Our target is a DUF4180 domain-containing protein from Bacillota: MNVKTIRNQNIAIVDKDEKITNAQDILDIMATSQYNSNCIGMILYKENLDESFFDLKTGLAGEILQKFSNYHFKLGIVGDFSHYTSKSLRDFIYECNMGNMVYFKEDLDSALSALVPETSKKHEN

We start from this 63-residue minibinder: PPPEPLFSEEELEEIRREAEERWEREAAREGGEEGPEELEARRELVVILYQADLRAELAAARQ

Predicted structure:
Amino acid sequence: MNVKTIRNQNIAIVDKDEKITNAQDILDIMATSQYNSNCIGMILYKENLDESFFDLKTGLAGEILQKFSNYHFKLGIVGDFSHYTSKSLRDFIYECNMGNMVYFKEDLDSALSALVPETSKKHEN
Amino acid sequence: PPPEPLFSEEELEEIRREAEERWEREAAREGGEEGPEELEARRELVVILYQADLRAELAAARQ
């Protein structure tokens, strides 16, 4: 796991070889990244996730996203999502990208920009 | 060990209730092209996303 610092915010970048099959795997990564580096979010690659994540009826996506919501942690998922044809999955991805917790992006830089946006350059400091 | 939660269980339950109310308002505007099983799966996920929005608002208000 590597850490990227953007505008004083630390983002954990999970290695492509790591396999994530349940919500406990996510909790372990959150805990390690927060304890060691005070990370506020993580980047996963599509290849890290078991394919059942993308079948909404399995409940895996819900279990994982509930942890991000409960622990105030942001998620970027990097990969090619153009092959998915399920309307429910496509609508879910759209809803995520319209929100502020989970982003599906095609490349690392786009995902990082979504997690730490520059929209609030403050005059104060 | 899991990270320290930002909100109490009581606060999380209130956040969930408000998120479910938002889903009911927003869902009333959309026609169903989905079957009931797919709609329920998406509802659960979207309610989680609304909870994240509410948590962000509450965290900002505590500043």
């Amino acid at each position: 796991m590597n850490v990227k610092t953007i505008r004083n915010q630390n983002i954990a970048i999970v290695d492509k070889d790591e396999k994530i099959t349940n919500a406990q795997d996510i909790l372990d990564i959150m805990a390690t990244s927060q304890y060691n580096s005070n990370c506020i979010g993580m980047i996963l690659y599509k290849e890290n996730l078991d394919e059942s994540f993308f079948d909404l009826k399995t409940g895996l996506a819900g279990e994982i996203l509930q942890k991000f919501s409960n622990y105030h942690f942001k998620l970027g998922i990097v990969g090619d999502f153009s092959h998915y044809t399920s309307k429910s999955l496509r609508d879910f991805i759209y809803e995520c990208n319209m929100g502020n917790m989970v982003y599906f992006k095609e490349d690392l830089d786009s995902a990082l920009s979504a997690l730490v946006p520059e929209t609030s350059k403050k005059h104060e400091n | 060990p899991p990270p320290e939660p930002l909100f109490s269980e009581e606060e999380l339950e209130e956040i969930r209730r408000e998120a479910e109310e938002r889903w009911e308002r927003e869902a009333a505007r959309e026609g169903g092209e989905e079957g009931p099983e797919e709609l329920e799966a998406r509802r659960e996920l979207v309610v989680i996303l609304y909870q994240a929005d509410l948590r962000a608002e509450l965290a900002a208000a505590r500043q």

The site is largely helical. The binder's second helix lies across a hydrophobic patch that includes the target's Leu56, Leu65, Phe92 and Met101, with charged Lys57, Asp91 and Glu95 nearby. All the structures and outcomes we discuss are computed predictions, not measurements. Each step modifies the best design so far, which we call the baseline.

## Step 1: P1N/A52M

Binder Pro1 grazes target Ala31, while Ala52, in the second helix, rests against target Met101. The model's output for P1N/A52M is improved binding. Asn1 makes no lasting contact, but Met52 reaches the target's Phe68, Ser69, Met101 and Val102. That packing may explain the gain, though we cannot yet separate the substitutions. Both enter the baseline.

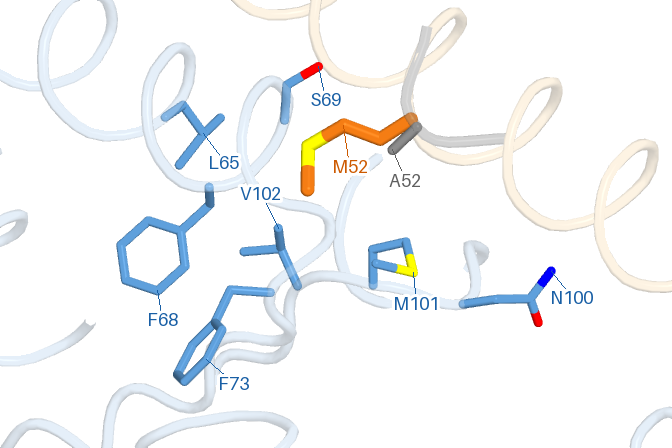
A52M, with the old side chain in gray, the new in orange, and target residues including Phe68, Met101 and Val102 in blue. Each close-up shows one of several predicted models, with close polar atoms joined by dashes; only those that persist from model to model count as bonds in the text.

## Step 2: L49F/R55N

Binder Leu49 touches the target's Glu95, Cys96 and Val102, and Arg55 hydrogen-bonds to target Ser69 and His72. L49F/R55N is predicted to weaken binding. The pose shifts, Phe49 trades Val102 for target Phe92, and Asn55 hydrogen-bonds only to the Ser69 backbone. Either substitution could be responsible, and we keep neither.

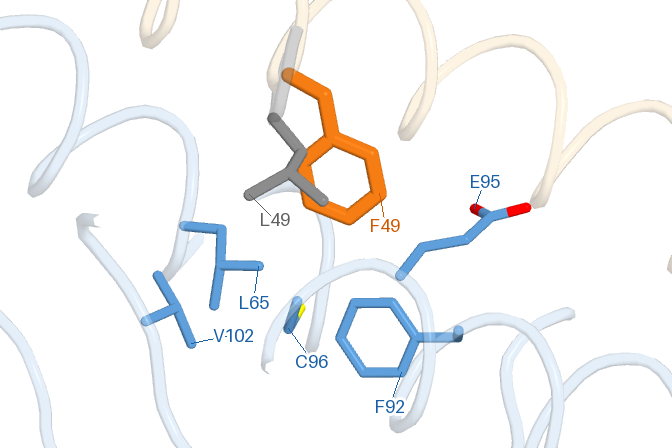
L49F beside target Phe92, Glu95, Cys96 and Val102.

## Step 3: E26K

Glu26, in the binder's first helix, has no stable partner on the target. We flag E26K as probably tighter than the baseline in the model. Lys26 forms salt bridges with target Asp91 and Glu95, suggesting that this acidic edge welcomes a positive charge. We carry it forward.

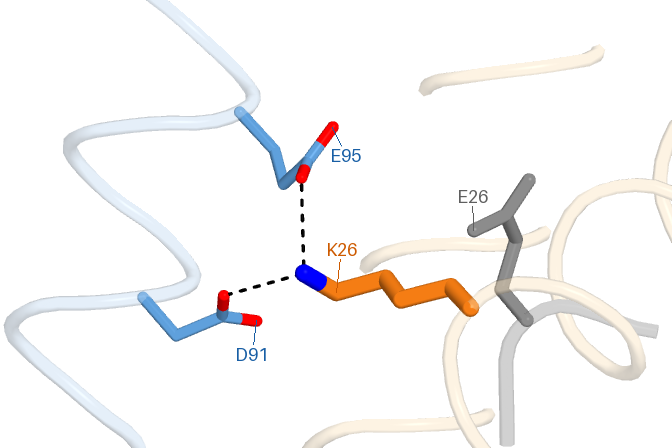
E26K with target Asp91 and Glu95.

## Step 4: K26L

Now leucine replaces that bridging lysine. K26L versus the baseline: predicted to be much weaker. The model cannot place the binder with confidence, plausibly because leucine offers the target's acids no charge to pair with. Lys26 stays.

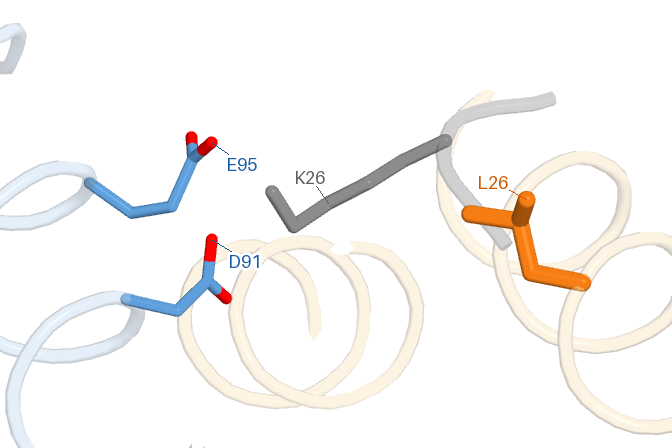
K26L laid onto the earlier design's pose, near target Asp91 and Glu95.

## Step 5: M52A

Binder Met52, nestled among the target's Leu65, Phe68, Ser69, Met101 and Val102, returns to alanine. For M52A, the model reports impaired binding. Alanine only brushes Ser69 and Met101, supporting the idea that methionine's length fills this hydrophobic space. We retain Met52.

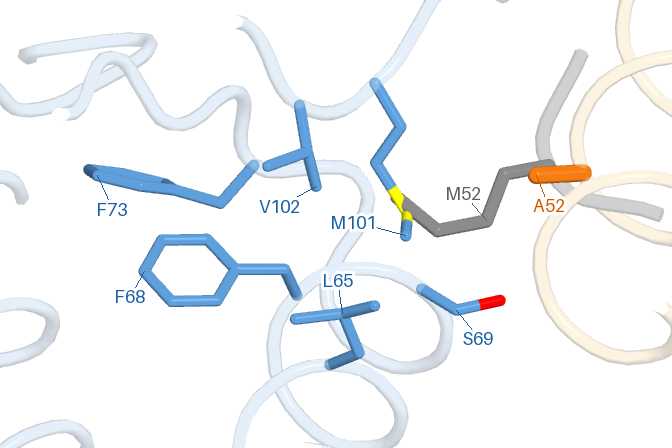
M52A among target Phe68, Ser69, Met101 and Val102.

## Step 6: N1P

Binder Asn1, in glancing contact with target Gln34, returns to proline. N1P has essentially no effect on predicted binding. Proline just skims target Tyr71. Together with the previous step, this points to Met52 as the source of our first gain. The baseline keeps Asn1.

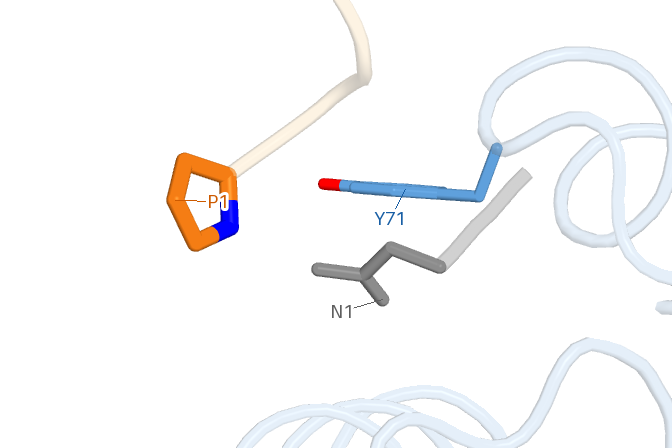
N1P near target Tyr71, with the old binder laid onto the new pose.

## Step 7: K26I

Isoleucine replaces binder Lys26, the partner of target Asp91 and Glu95. We flag K26I as probably far looser than the baseline, by prediction. Ile26 finds no steady contact, and binder Tyr50 loses its hydrogen bond to Glu95. As with leucine, the missing charge is the likely cause, and we keep lysine.

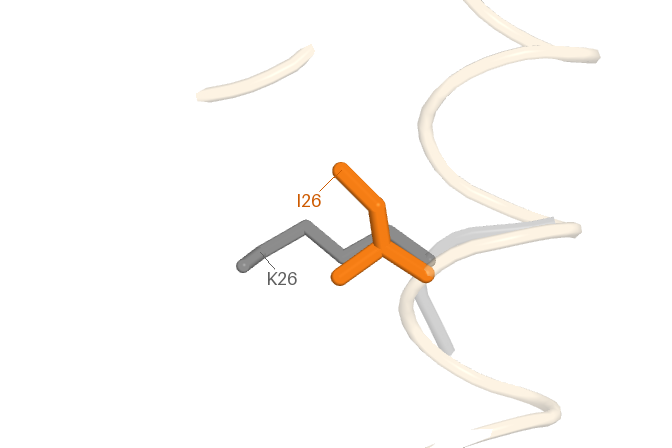
K26I, with the old binder laid onto the new pose and no target residue close enough to draw.

## Step 8: N1L

At the binder's tip, leucine replaces Asn1, which only grazes target Gln34. N1L versus the baseline: computed to be much weaker. Leu1 has no stable partner, while elsewhere binder Lys26 loses its bridge to target Asp91 and Tyr50 its hydrogen bond to target Glu95. The contacts at position 1 do not explain so large a drop. Asn1 remains.

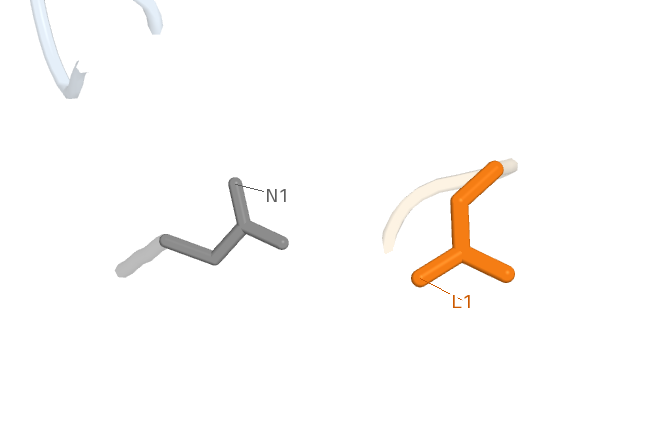
N1L, with the old binder laid onto the new pose and no target residue within drawing range.

## Step 9: L49F

This time binder Leu49, lying against target Glu95, Cys96 and Val102, changes alone. The model's output for L49F is impaired binding. The ring keeps Cys96 and Val102 but exchanges Glu95 for target Gly99. Leucine may simply fit this surface better than a bulky, rigid ring, and it stays.

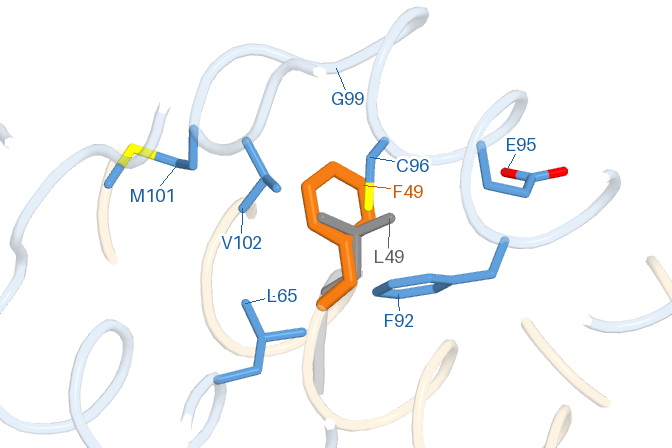
L49F among target Glu95, Cys96, Gly99 and Val102.

## Step 10: L45V

One helical turn away, binder Leu45 contacts the target's Leu56, Ala61, Gly62, Leu65 and Phe92. L45V improves predicted binding. Valine retains Leu56, Ala61 and Phe92, and binder Ala41 now meets target Lys57. Perhaps the shorter side chain lets the helix settle more comfortably. Val45 joins the baseline.

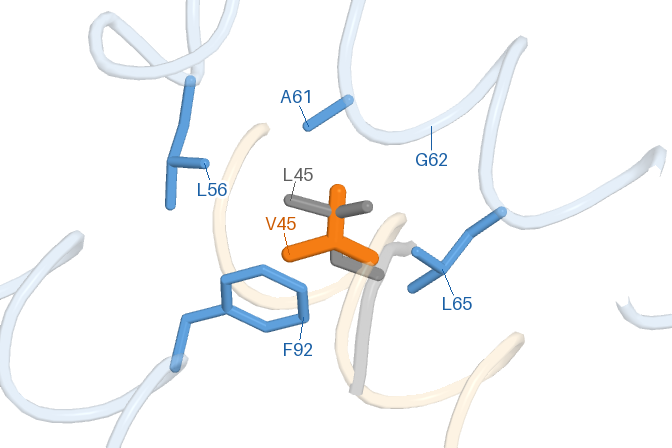
L45V against target Leu56, Ala61, Leu65 and Phe92.

## Step 11: E38R

Glu38, early in the binder's second helix, forms a salt bridge with target Lys57. We flag E38R as probably far looser than the baseline in the model. No reliable pose emerges, possibly because reversing the charge turns attraction to Lys57 into repulsion. We keep Glu38.

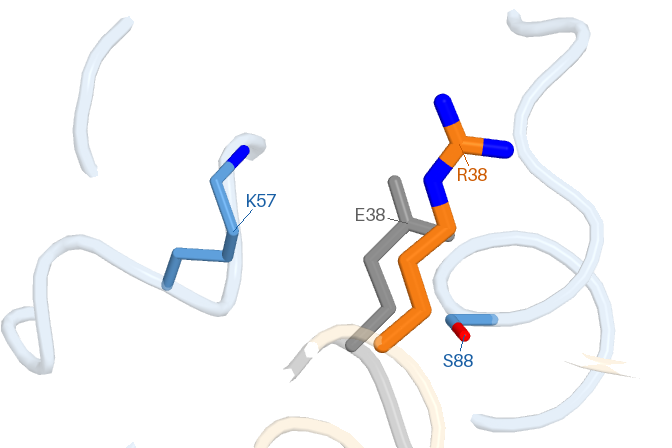
E38R near target Lys57 and Ser88.

## Step 12: E30H/D53Y

Glu30, in a binder loop, sits near the similarly charged target Asp91, and binder Asp53 hydrogen-bonds to the backbone of target Asn100. E30H/D53Y versus the baseline: predicted to be weaker. His30 hardly reaches Asp91, Tyr53 swaps the hydrogen bond for packing against target Gly99 and Met101, and binder Lys26 loses its Asp91 bridge. The lost polar contacts may outweigh any relief of repulsion, but we cannot single out either substitution. Both are dropped.

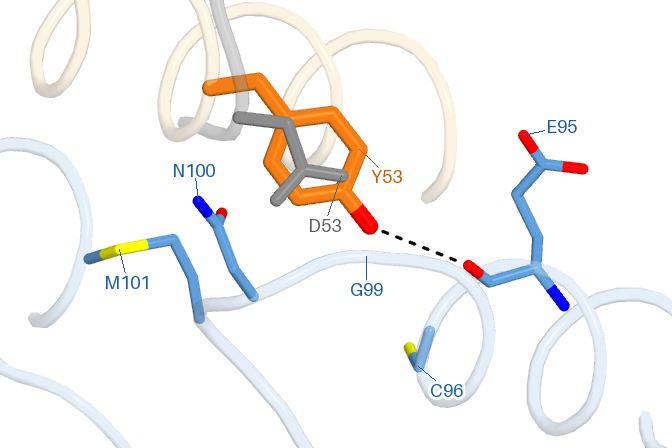
D53Y beside target Gly99, Asn100 and Met101.

## Step 13: P2I/P3L

In the binder's opening loop, Pro2 has no lasting contact and Pro3 brushes target Asn70, Tyr71 and His72. P2I/P3L has no clear effect on predicted binding. Ile2 now rests on Tyr71 and Leu3 on His72, but packing from a possibly mobile terminus seems to add little. The baseline stands.

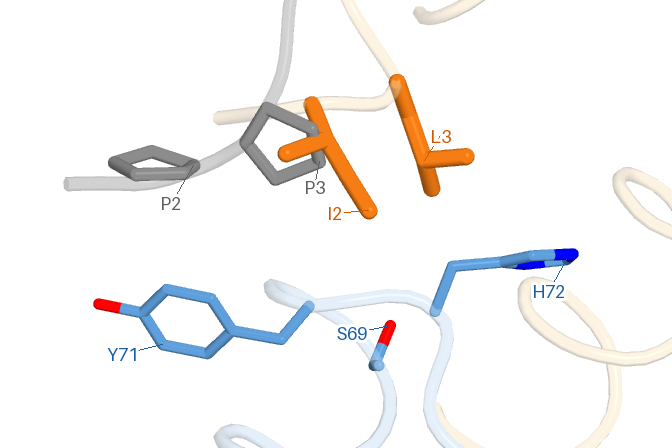
P2I/P3L near target Ser69, Tyr71 and His72, with the old binder laid onto the new pose.

## Step 14: K26I with Val45

We revisit binder Lys26, still paired with target Asp91 and Glu95 now that Val45 is present. For K26I, the model reports impaired binding. Isoleucine merely grazes Glu95, again suggesting that a hydrophobic side chain cannot stand in for the salt bridges. Lysine remains.

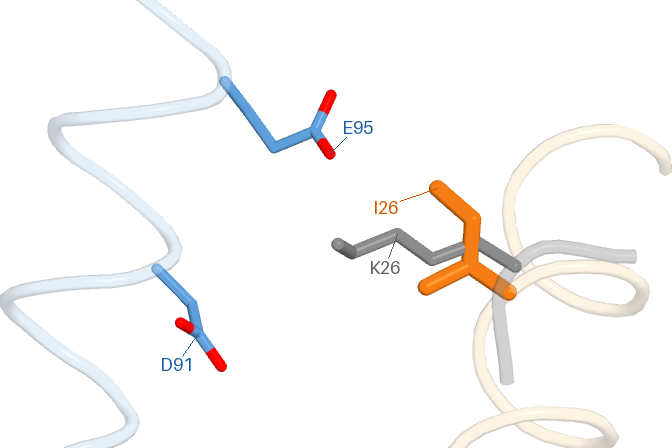
K26I beside target Asp91 and Glu95.

## Step 15: E38I

Isoleucine replaces binder Glu38, the salt-bridge partner of target Lys57. E38I is expected to weaken binding. Ile38 lies against target Lys57 and Ser88, but the bridge is gone. The penalty is milder than with arginine, consistent with removing an attraction without adding repulsion. Glu38 stays.

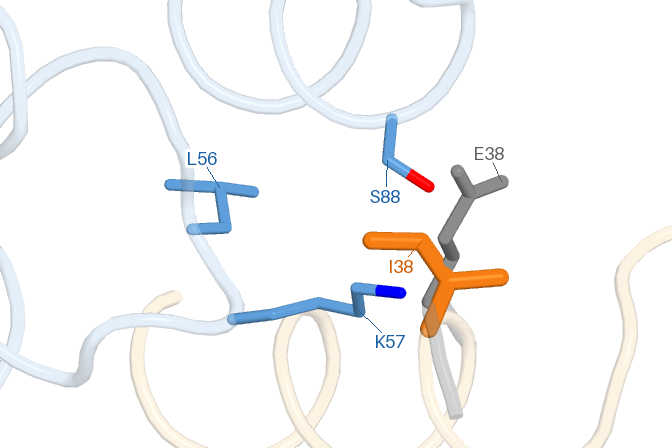
E38I with target Leu56, Lys57 and Ser88.

## Step 16: R55S

Binder Arg55 hydrogen-bonds to target Ser69 in the current baseline. We flag R55S as probably far looser, by prediction. Ser55 scarcely reaches target Ser69 and His72, and binder Lys26 loses its bridge to target Asp91. Serine is presumably too short to anchor this end of the helix, so we retain arginine.

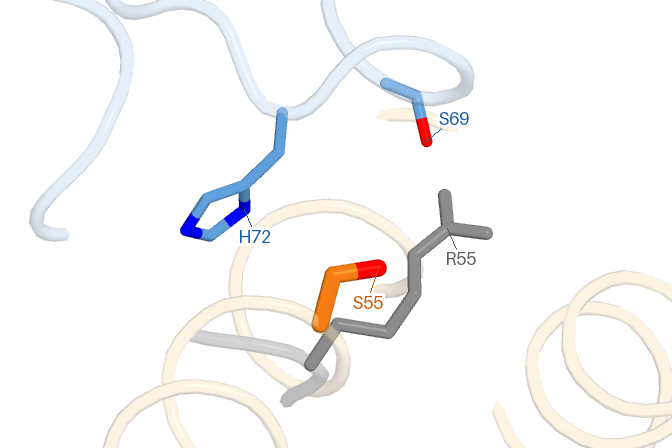
R55S near target Ser69 and His72.

## What this target wants

The best design carries P1N/E26K/L45V/A52M and is predicted to bind far better than the start, with a confidently modelled interface: NPPEPLFSEEELEEIRREAEERWERKAAREGGEEGPEELEARREVVVILYQMDLRAELAAARQ

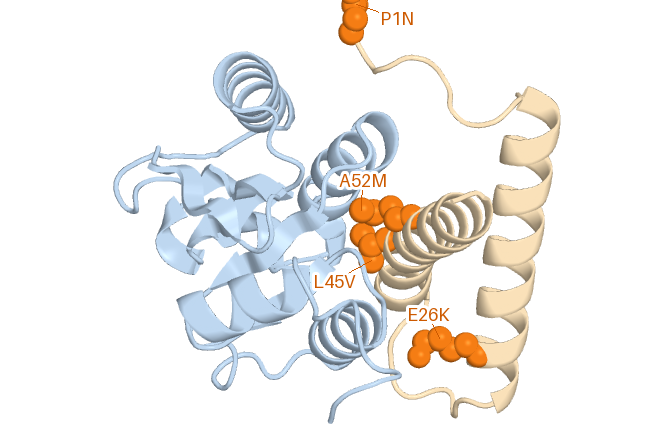
The final complex, with the target in pale blue, the binder in pale orange, and side chains that differ from the start as orange spheres.

The predictions favor a hydrophobic face on the binder's second helix, sized position by position: compact valine at 45, leucine at 49 and long methionine at 52. Binder Ile48 also contributes packing, though it is never varied.

Around that face, they favor complementary polar side chains: lysine at 26 for target Asp91 and Glu95, glutamate at 38 for target Lys57, and arginine at 55 to reach target Ser69. The binder's Arg42, Tyr50 and Asp53 add polar contacts whose individual worth is untested.

They argue against hydrophobic replacements at binder positions 26 and 38, a positive charge at 38, phenylalanine at 49, and short side chains at 52 or 55. Hydrophobic substitutions at the binder's N-terminus bring no predicted gain, and leucine at position 1 carries a large, unexplained penalty.